Substitutions in a minibinder against a bacterial DUF4286 family protein

The target is a bacterial protein of the DUF4286 family, or possibly one domain of it. Its binding site spans helices, strands and loops, where aromatic and aliphatic side chains lie among charged ones. Nothing here is measured in the laboratory: every structure and every effect comes from a computed prediction.

Target sequence: MPFIARFSFDVPFGKKPAALALCKSWHRLEATLGWPEARVLEGSIGAPESRLEFEYQVESLSDLESMWNKLDDPRVAAFMEEEGNDLAPFVVPASNRWQIFRIRS

Starting binder, 78 residues: EEEEEEELSPEELREVRILARWLRKALRVRRRHRRRAASGAVTPEDRFLALKLGASVEDIELTFRTNPAFRRAFRRLQ

Folding the sequences together gives this model.
């Protein structure tokens, strides 16, 4: 029934502090859209030090779909148009992905 | 190999429908970004949506590749 939705990507060398700062602003926007609070993970042993992972717990795939559909909100476009809020420079190309896990216990 | 004959529960069929809608949205976002990149009209929103929503295409396709019952149900929805 509940799921973990994980969005992950690698950050270019030297950009991780700035990427994390931008992600804090992003998480404030997400809260206004009704997204659950993300758990933020950094790569350590067994995962690249460049790796950031953001985990959201949802109660169903329907809730996850609703969560993603809220990215059409005009507030997202407005946030992206502000200087310094573009996440793309902080993502190594092709490293970004979603992984969805059903919680069993 | 013989095609697997597995019946999906009502909840699993609902999940397949959600994945199908997600795939369509992810493909639309990715195609929009590609089209606008070719014409020099990409906005920061286009980049973000392609990065965030378009990222799921390969993962959804992997799900269908590894679950024949989901793949069969998805094909019936097309």
């Amino acid at each position: 029934m509940p799921f973990i939705a994980r969005f992950s990507f690698d950050v270019p060398f030297g950009k991780k502090p700035a990427a994390l700062a931008l992600c804090k602003s992003w998480h404030r926007l997400e809260a206004t859209l009704g997204w659950p609070e993300a758990r933020v993970l950094e790569g350590s042993i067994g995962a690249p030090e460049s790796r950031l992972e953001f985990e959201y717990q949802v109660e169903s795939l329907s809730d996850l779909e609703s969560m993603w559909n809220k990215l059409d909100d005009p507030r997202v476009a407005a946030f992206m148009e502000e200087e310094g809020n573009d996440l793309a420079p902080f993502v190594v190309p092709a490293s970004n992905r979603w992984q969805i896990f059903r919680i069993r216990s | 190999e013989e095609e697997e004959e597995e019946e999906l529960s009502p909840e699993e069929l609902r999940e397949v429908r959600i994945l199908a809608r997600w795939l369509r949205k992810a493909l639309r976002v990715r195609r929009r970004h590609r089209r606008r990149a070719a014409s020099g009209a990409v906005t920061p929103e286009d980049r973000f949506l392609a990065l965030k929503l378009g990222a799921s295409v390969e993962d959804i396709e992997l799900t269908f590749r590894t679950n024949p019952a989901f793949r069969r149900a998805f094909r019936r929805l097309q």

In the binder's first helix, I18 and W22 lie against a target surface that includes L61 and W68, while E15, R21 and K25 form salt bridges with target R102, E65 and D72. In its second helix, F48 meets target W26, L71, V76 and M80, and L51 and K52 make backbone hydrogen bonds to target N96 and W98. Binder R47, K52 and D59 pair with target D86, E30 and R97, respectively. Each candidate carries substitutions in the binder and is compared with the running best, initially this design.

W22V/R47W is predicted to be strongly affinity-reducing. In the first helix, the smaller V22 touches target E65 and W68 but no longer reaches W98 or I100. In the second, W47 trades the salt bridge with target D86 for packing against L87, A88 and V91. The added nonpolar contact apparently fails to offset the losses, though either substitution could be responsible.

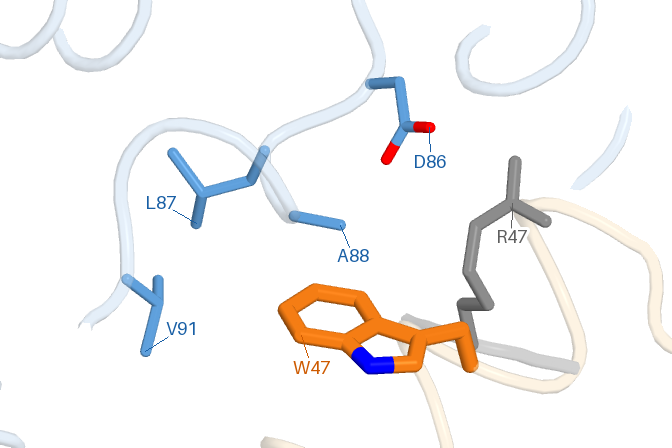
R47W beside target D86, L87, A88 and V91, with the old side chain in gray, the new one in orange and target residues in blue. In every panel, a dashed line is a polar contact in that particular model; some don't hold up in repeat predictions, and the text doesn't count them.

The I18R/K25A variant's modelled grip on the target is far looser than before. No reliable binding arrangement emerges, so only the old contacts offer clues. I18R puts a long, charged side chain where isoleucine rests against target L61, S62 and E65, and alanine at 25 cannot reproduce lysine's polar links to target N69 and D72.

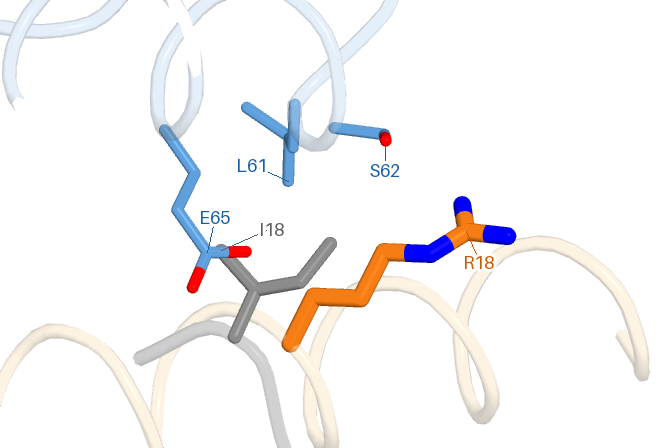
I18R with target L61, S62 and E65.

The model suggests that K52R/A55P leaves affinity higher than before. R52, in the second helix, retains lysine's contacts with target F7, E30 and W98. In the following loop, position 55 shifts from target R97 to W68 and W98. Proline may stiffen the loop while offering a nonpolar ring to these tryptophans, although its share of the gain is not isolated. This candidate becomes the running best.

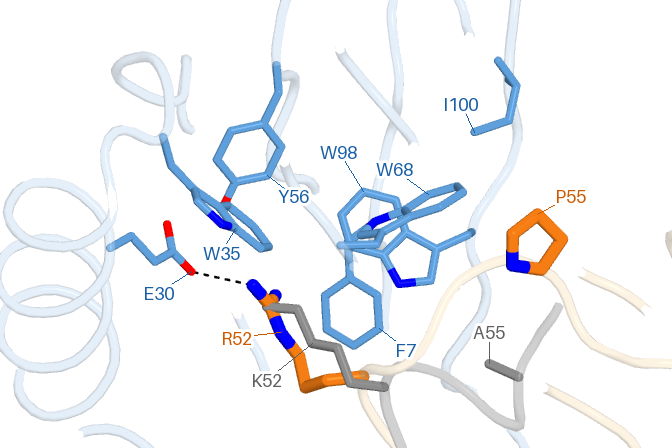
K52R/A55P among target F7, E30, W68 and W98.

I18L/L51A is classed as strongly affinity-reducing in the prediction, and the complex cannot be placed with confidence. In the running best, binder L51 sits against target L87, A88, V91 and N96, a largely nonpolar patch that alanine would probably leave underfilled. I18L preserves hydrophobicity but changes the branching next to target L61, so it may also contribute.

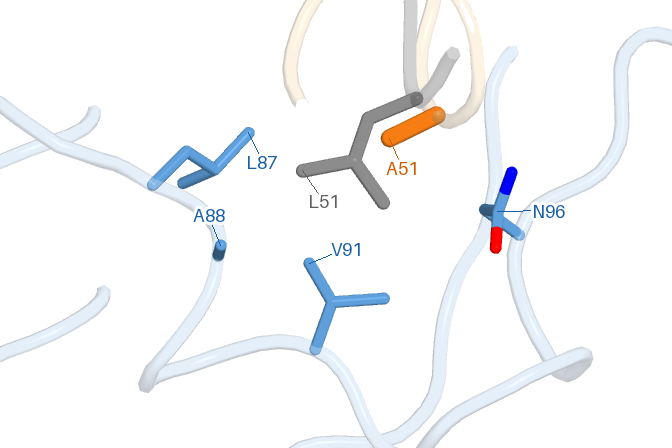
L51A with target L87, A88, V91 and N96.

For E15Y/L51F, the computed grip is looser than before. Y15 stays against target L61 but gives up the salt bridge with R102. F51 keeps its backbone hydrogen bond to target N96 and reaches F7 and F9, while losing A88. The missing charge pair or a poorer fit of the ring may outweigh the new aromatic contacts.

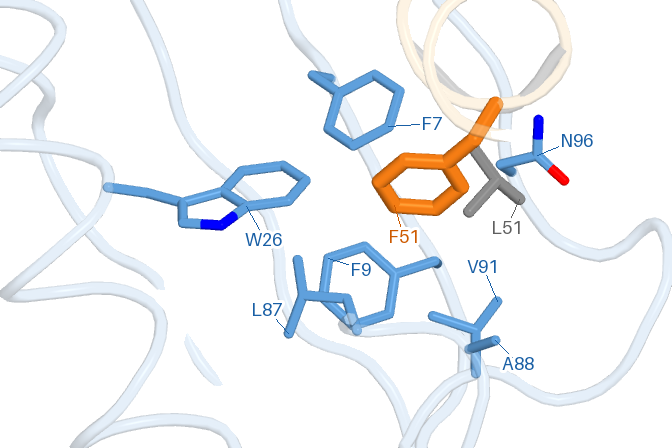
L51F among target F7, F9, L87, A88, V91 and N96.

According to the model, K25F/L51E leaves affinity much lower than before, and the binder's position is uncertain. Phenylalanine at 25 cannot form lysine's bonds to target N69 and D72. Glutamate at 51 would bring a charge against target L87 and V91, and the cost of shielding it from water is a plausible cause.

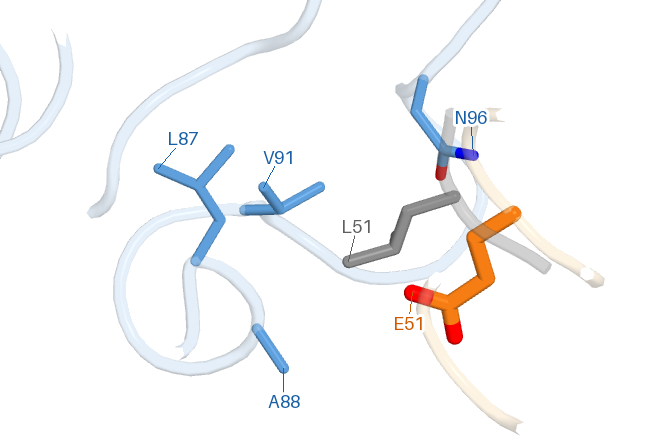
L51E with target L87, A88, V91 and N96.

E2I/E11H/L53Y is predicted to be roughly affinity-neutral. Binder positions 2 and 11 make little or no target contact before or after. In the loop, L53 only grazes target W98, whereas Y53 packs against W68 and hydrogen-bonds to N69. Binder K25 meanwhile loses its own bond to N69, so the gain may amount to an exchange. The running best is unchanged.

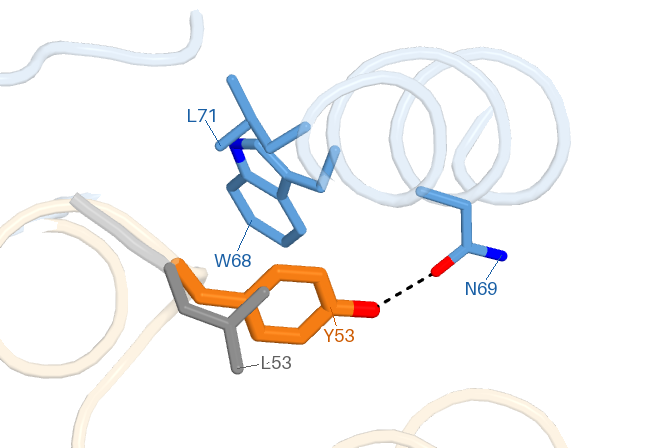
L53Y beside target W68, N69 and L71.

The E11V/W22Y/G54W variant is expected to hold the target far more loosely. Y22 touches target W68 as tryptophan does, and V11 and W54 make no consistent contact, so the contacts explain little. G54 lies in the binder loop close to target W68 and W98, and replacing it with a bulky residue may disfavor the backbone shape needed there.

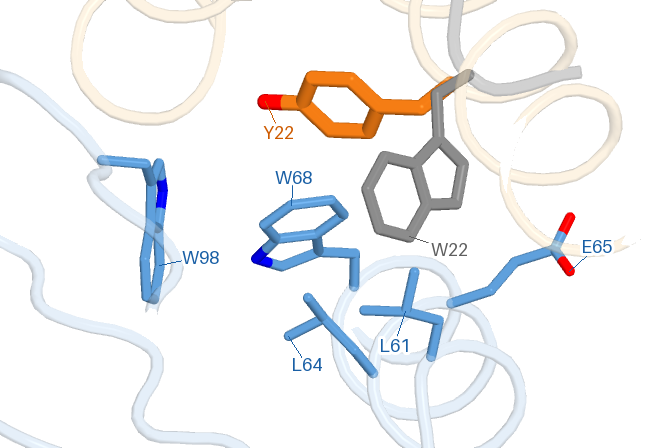
W22Y with target L61, E65, W68 and W98.

The model suggests that E45N/L53G/F70Y raises affinity. N45, in the second helix, rests on target A77, where E45 has no stable contact in the running best. G53 in the loop and Y70 in the fourth helix only brush the target, but binder R52 gains a hydrogen bond to target Y56, and binder W22 gains contact with L61. Removing a charge or freeing the loop may improve seating. All three substitutions are carried forward in the new running best.

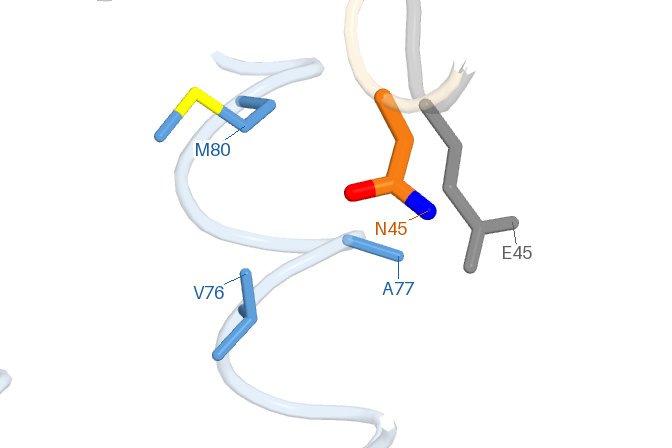
E45N beside target V76, A77 and M80.

R21W/K25A/P44K is computed to be strongly affinity-reducing. W21 lies against target E65 and N69 without arginine's salt bridge, and A25 loses the links to N69 and D72. Binder I18 and W22 also shed contacts. K44 adds contact with target D86 and a backbone hydrogen bond to E81, which apparently cannot make up for a less engaged first helix.

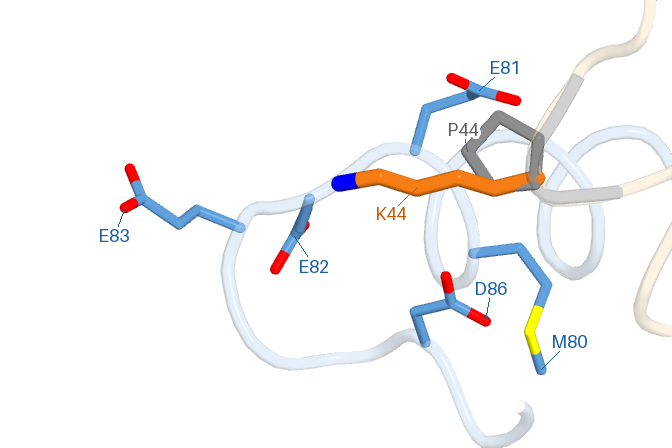
P44K with target M80, E81 and D86.

The predicted grip of R21K/N45E is far looser than before. K21 still pairs with target E65, and E45 still touches target A77, so the local contacts do not account for so large a drop. Elsewhere, binder I18 loses contact with E65 and binder K25 loses its salt bridge with D72, which may reflect a shifted first helix.

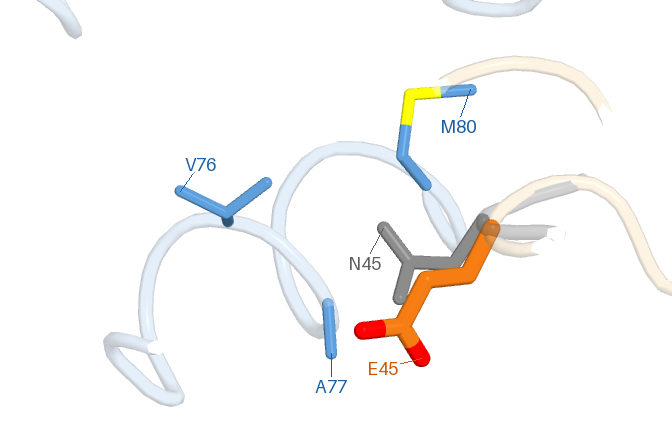
N45E beside target V76, A77 and M80.

In the model, K25Y/R52W/D59Q leaves affinity lower than before. Y25 only grazes target D72. W52 packs among target F7, F9, F54 and L87 but forfeits arginine's bonds to E30 and Y56. In the third helix, Q59 replaces the salt bridge with target R97 by a hydrogen bond to the W98 backbone. Three charge pairs disappear together, so their separate costs are unresolved.

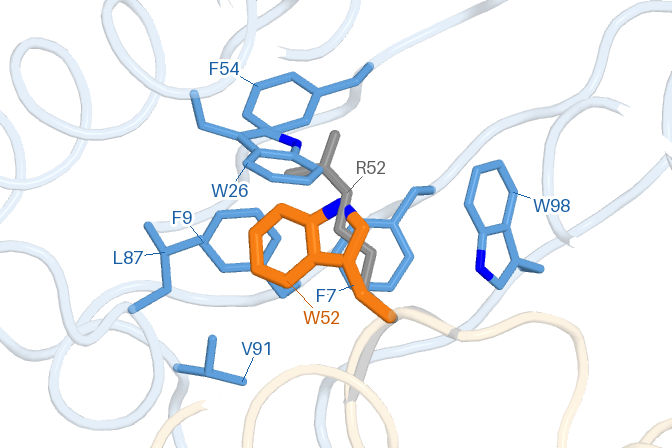
R52W among target F7, F9, F54, L87 and W98.

R14H/N45H is classed as about affinity-neutral in the prediction. H14, in the first helix, turns a faint contact with target S62 into a hydrogen bond. H45 bonds to the target L71 backbone and touches D72, V76 and A77, while binder I18 loses E65. The extra contacts bring no evident benefit, perhaps because these polar groups bond equally well to water, and the running best stands.

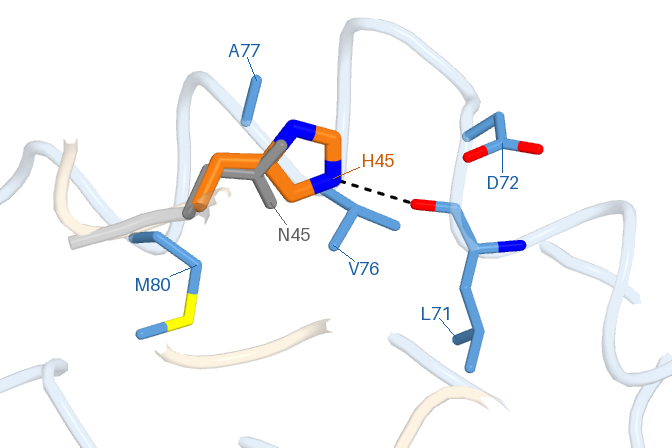
N45H with target L71, D72, V76 and A77.

The K25N/R52W variant's modelled grip is about as tight as before, and it is not adopted. N25 makes no sustained contact. W52 keeps the backbone bond to target W98 and lies against F7, F9 and L87, so nonpolar packing may compensate for the lost polar links. Because R52W is tolerated here, the decline with K25Y/R52W/D59Q more likely involves Y25 or Q59.

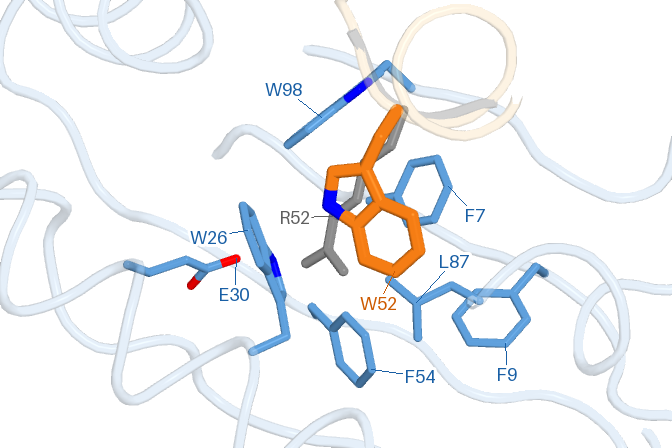
R52W with target F7, F9, E30, L87 and W98.

The model suggests that I18R/R21Y/K25T leaves affinity far lower, with no dependable arrangement of the complex. The substitutions remove the isoleucine beside target L61 and the charges that pair with target E65 and D72. Since K25 can be replaced in a neutral candidate, positions 18 and 21 are the likelier causes.

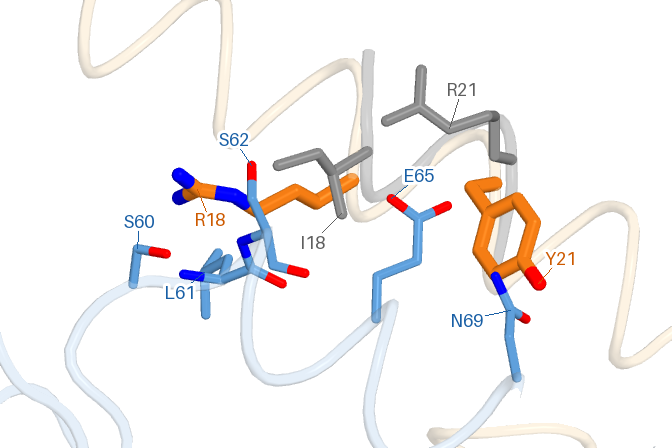
I18R/R21Y laid onto the earlier design's pose, near target L61, S62, E65 and N69.

K25F/R52L is predicted to be approximately affinity-neutral, leaving the running best in place. F25 has no persistent contact, while L52 touches target F7 and L87 and preserves the backbone bond to W98. This again suggests that position 52 accepts a nonpolar side chain. It also points to L51E as the main liability in K25F/L51E, although the surrounding sequence differs.

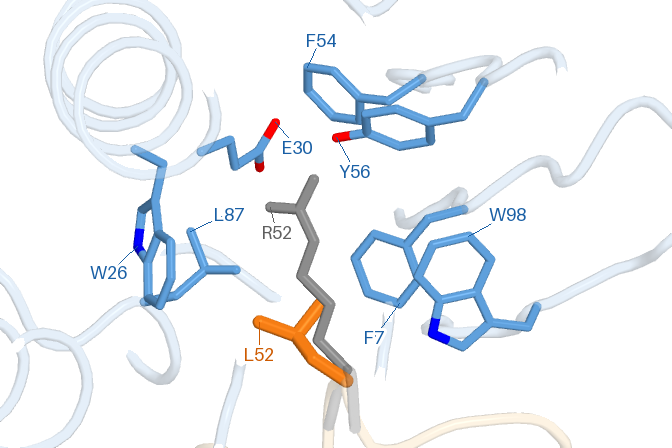
R52L with target F7, E30, L87 and W98.

The computed grip of W22L/K25R is tighter than before. L22 keeps contact with target E65 and W68 while releasing L61 and L64. R25 exchanges lysine's links to target N69 and D72 for packing against W68 and a hydrogen bond to its backbone. The smaller leucine may let arginine settle against that tryptophan, though neither substitution is tested alone. This candidate becomes the running best.

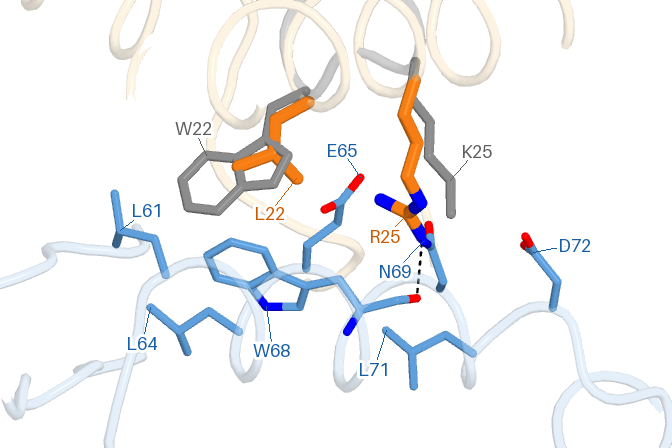
W22L/K25R with target E65, W68, N69 and D72.

The best design overall carries W22L/K25R/E45N/K52R/L53G/A55P/F70Y. It has a confidently modelled interface and is predicted to bind far better than the starting design.

Final binder: EEEEEEELSPEELREVRILARLLRRALRVRRRHRRRAASGAVTPNDRFLALRGGPSVEDIELTFRTNPAYRRAFRRLQ

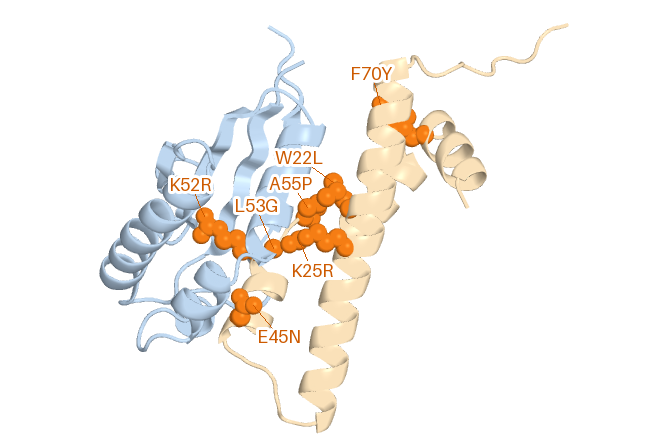
The final complex, with the target in pale blue, the binder in pale orange and side chains that differ from the start as orange spheres.

The predictions favor a binder with fitted nonpolar side chains on two helices: I18 against target L61, L51 against A88 and V91, and F48, which is never varied, against W26, L71, V76 and M80. Target W68 is best served by the combination of binder L22, R25 and P55. Binder position 52 keeps its backbone bond to target W98 in every modelled interface and accepts arginine or, in the combinations tried, leucine or tryptophan. An uncharged residue at 45 and glycines at 53 and 54 accompany the best result.

The predictions also favor keeping the salt bridges from binder E15, R21, R47 and D59 to target R102, E65, D86 and R97. They weigh against charge at binder positions 18 and 51, a smaller or aromatic residue at 51, bulk at 54 and even lysine at 21. Because every candidate combines substitutions, these preferences remain inferences, and added contacts alone do not reliably raise predicted affinity.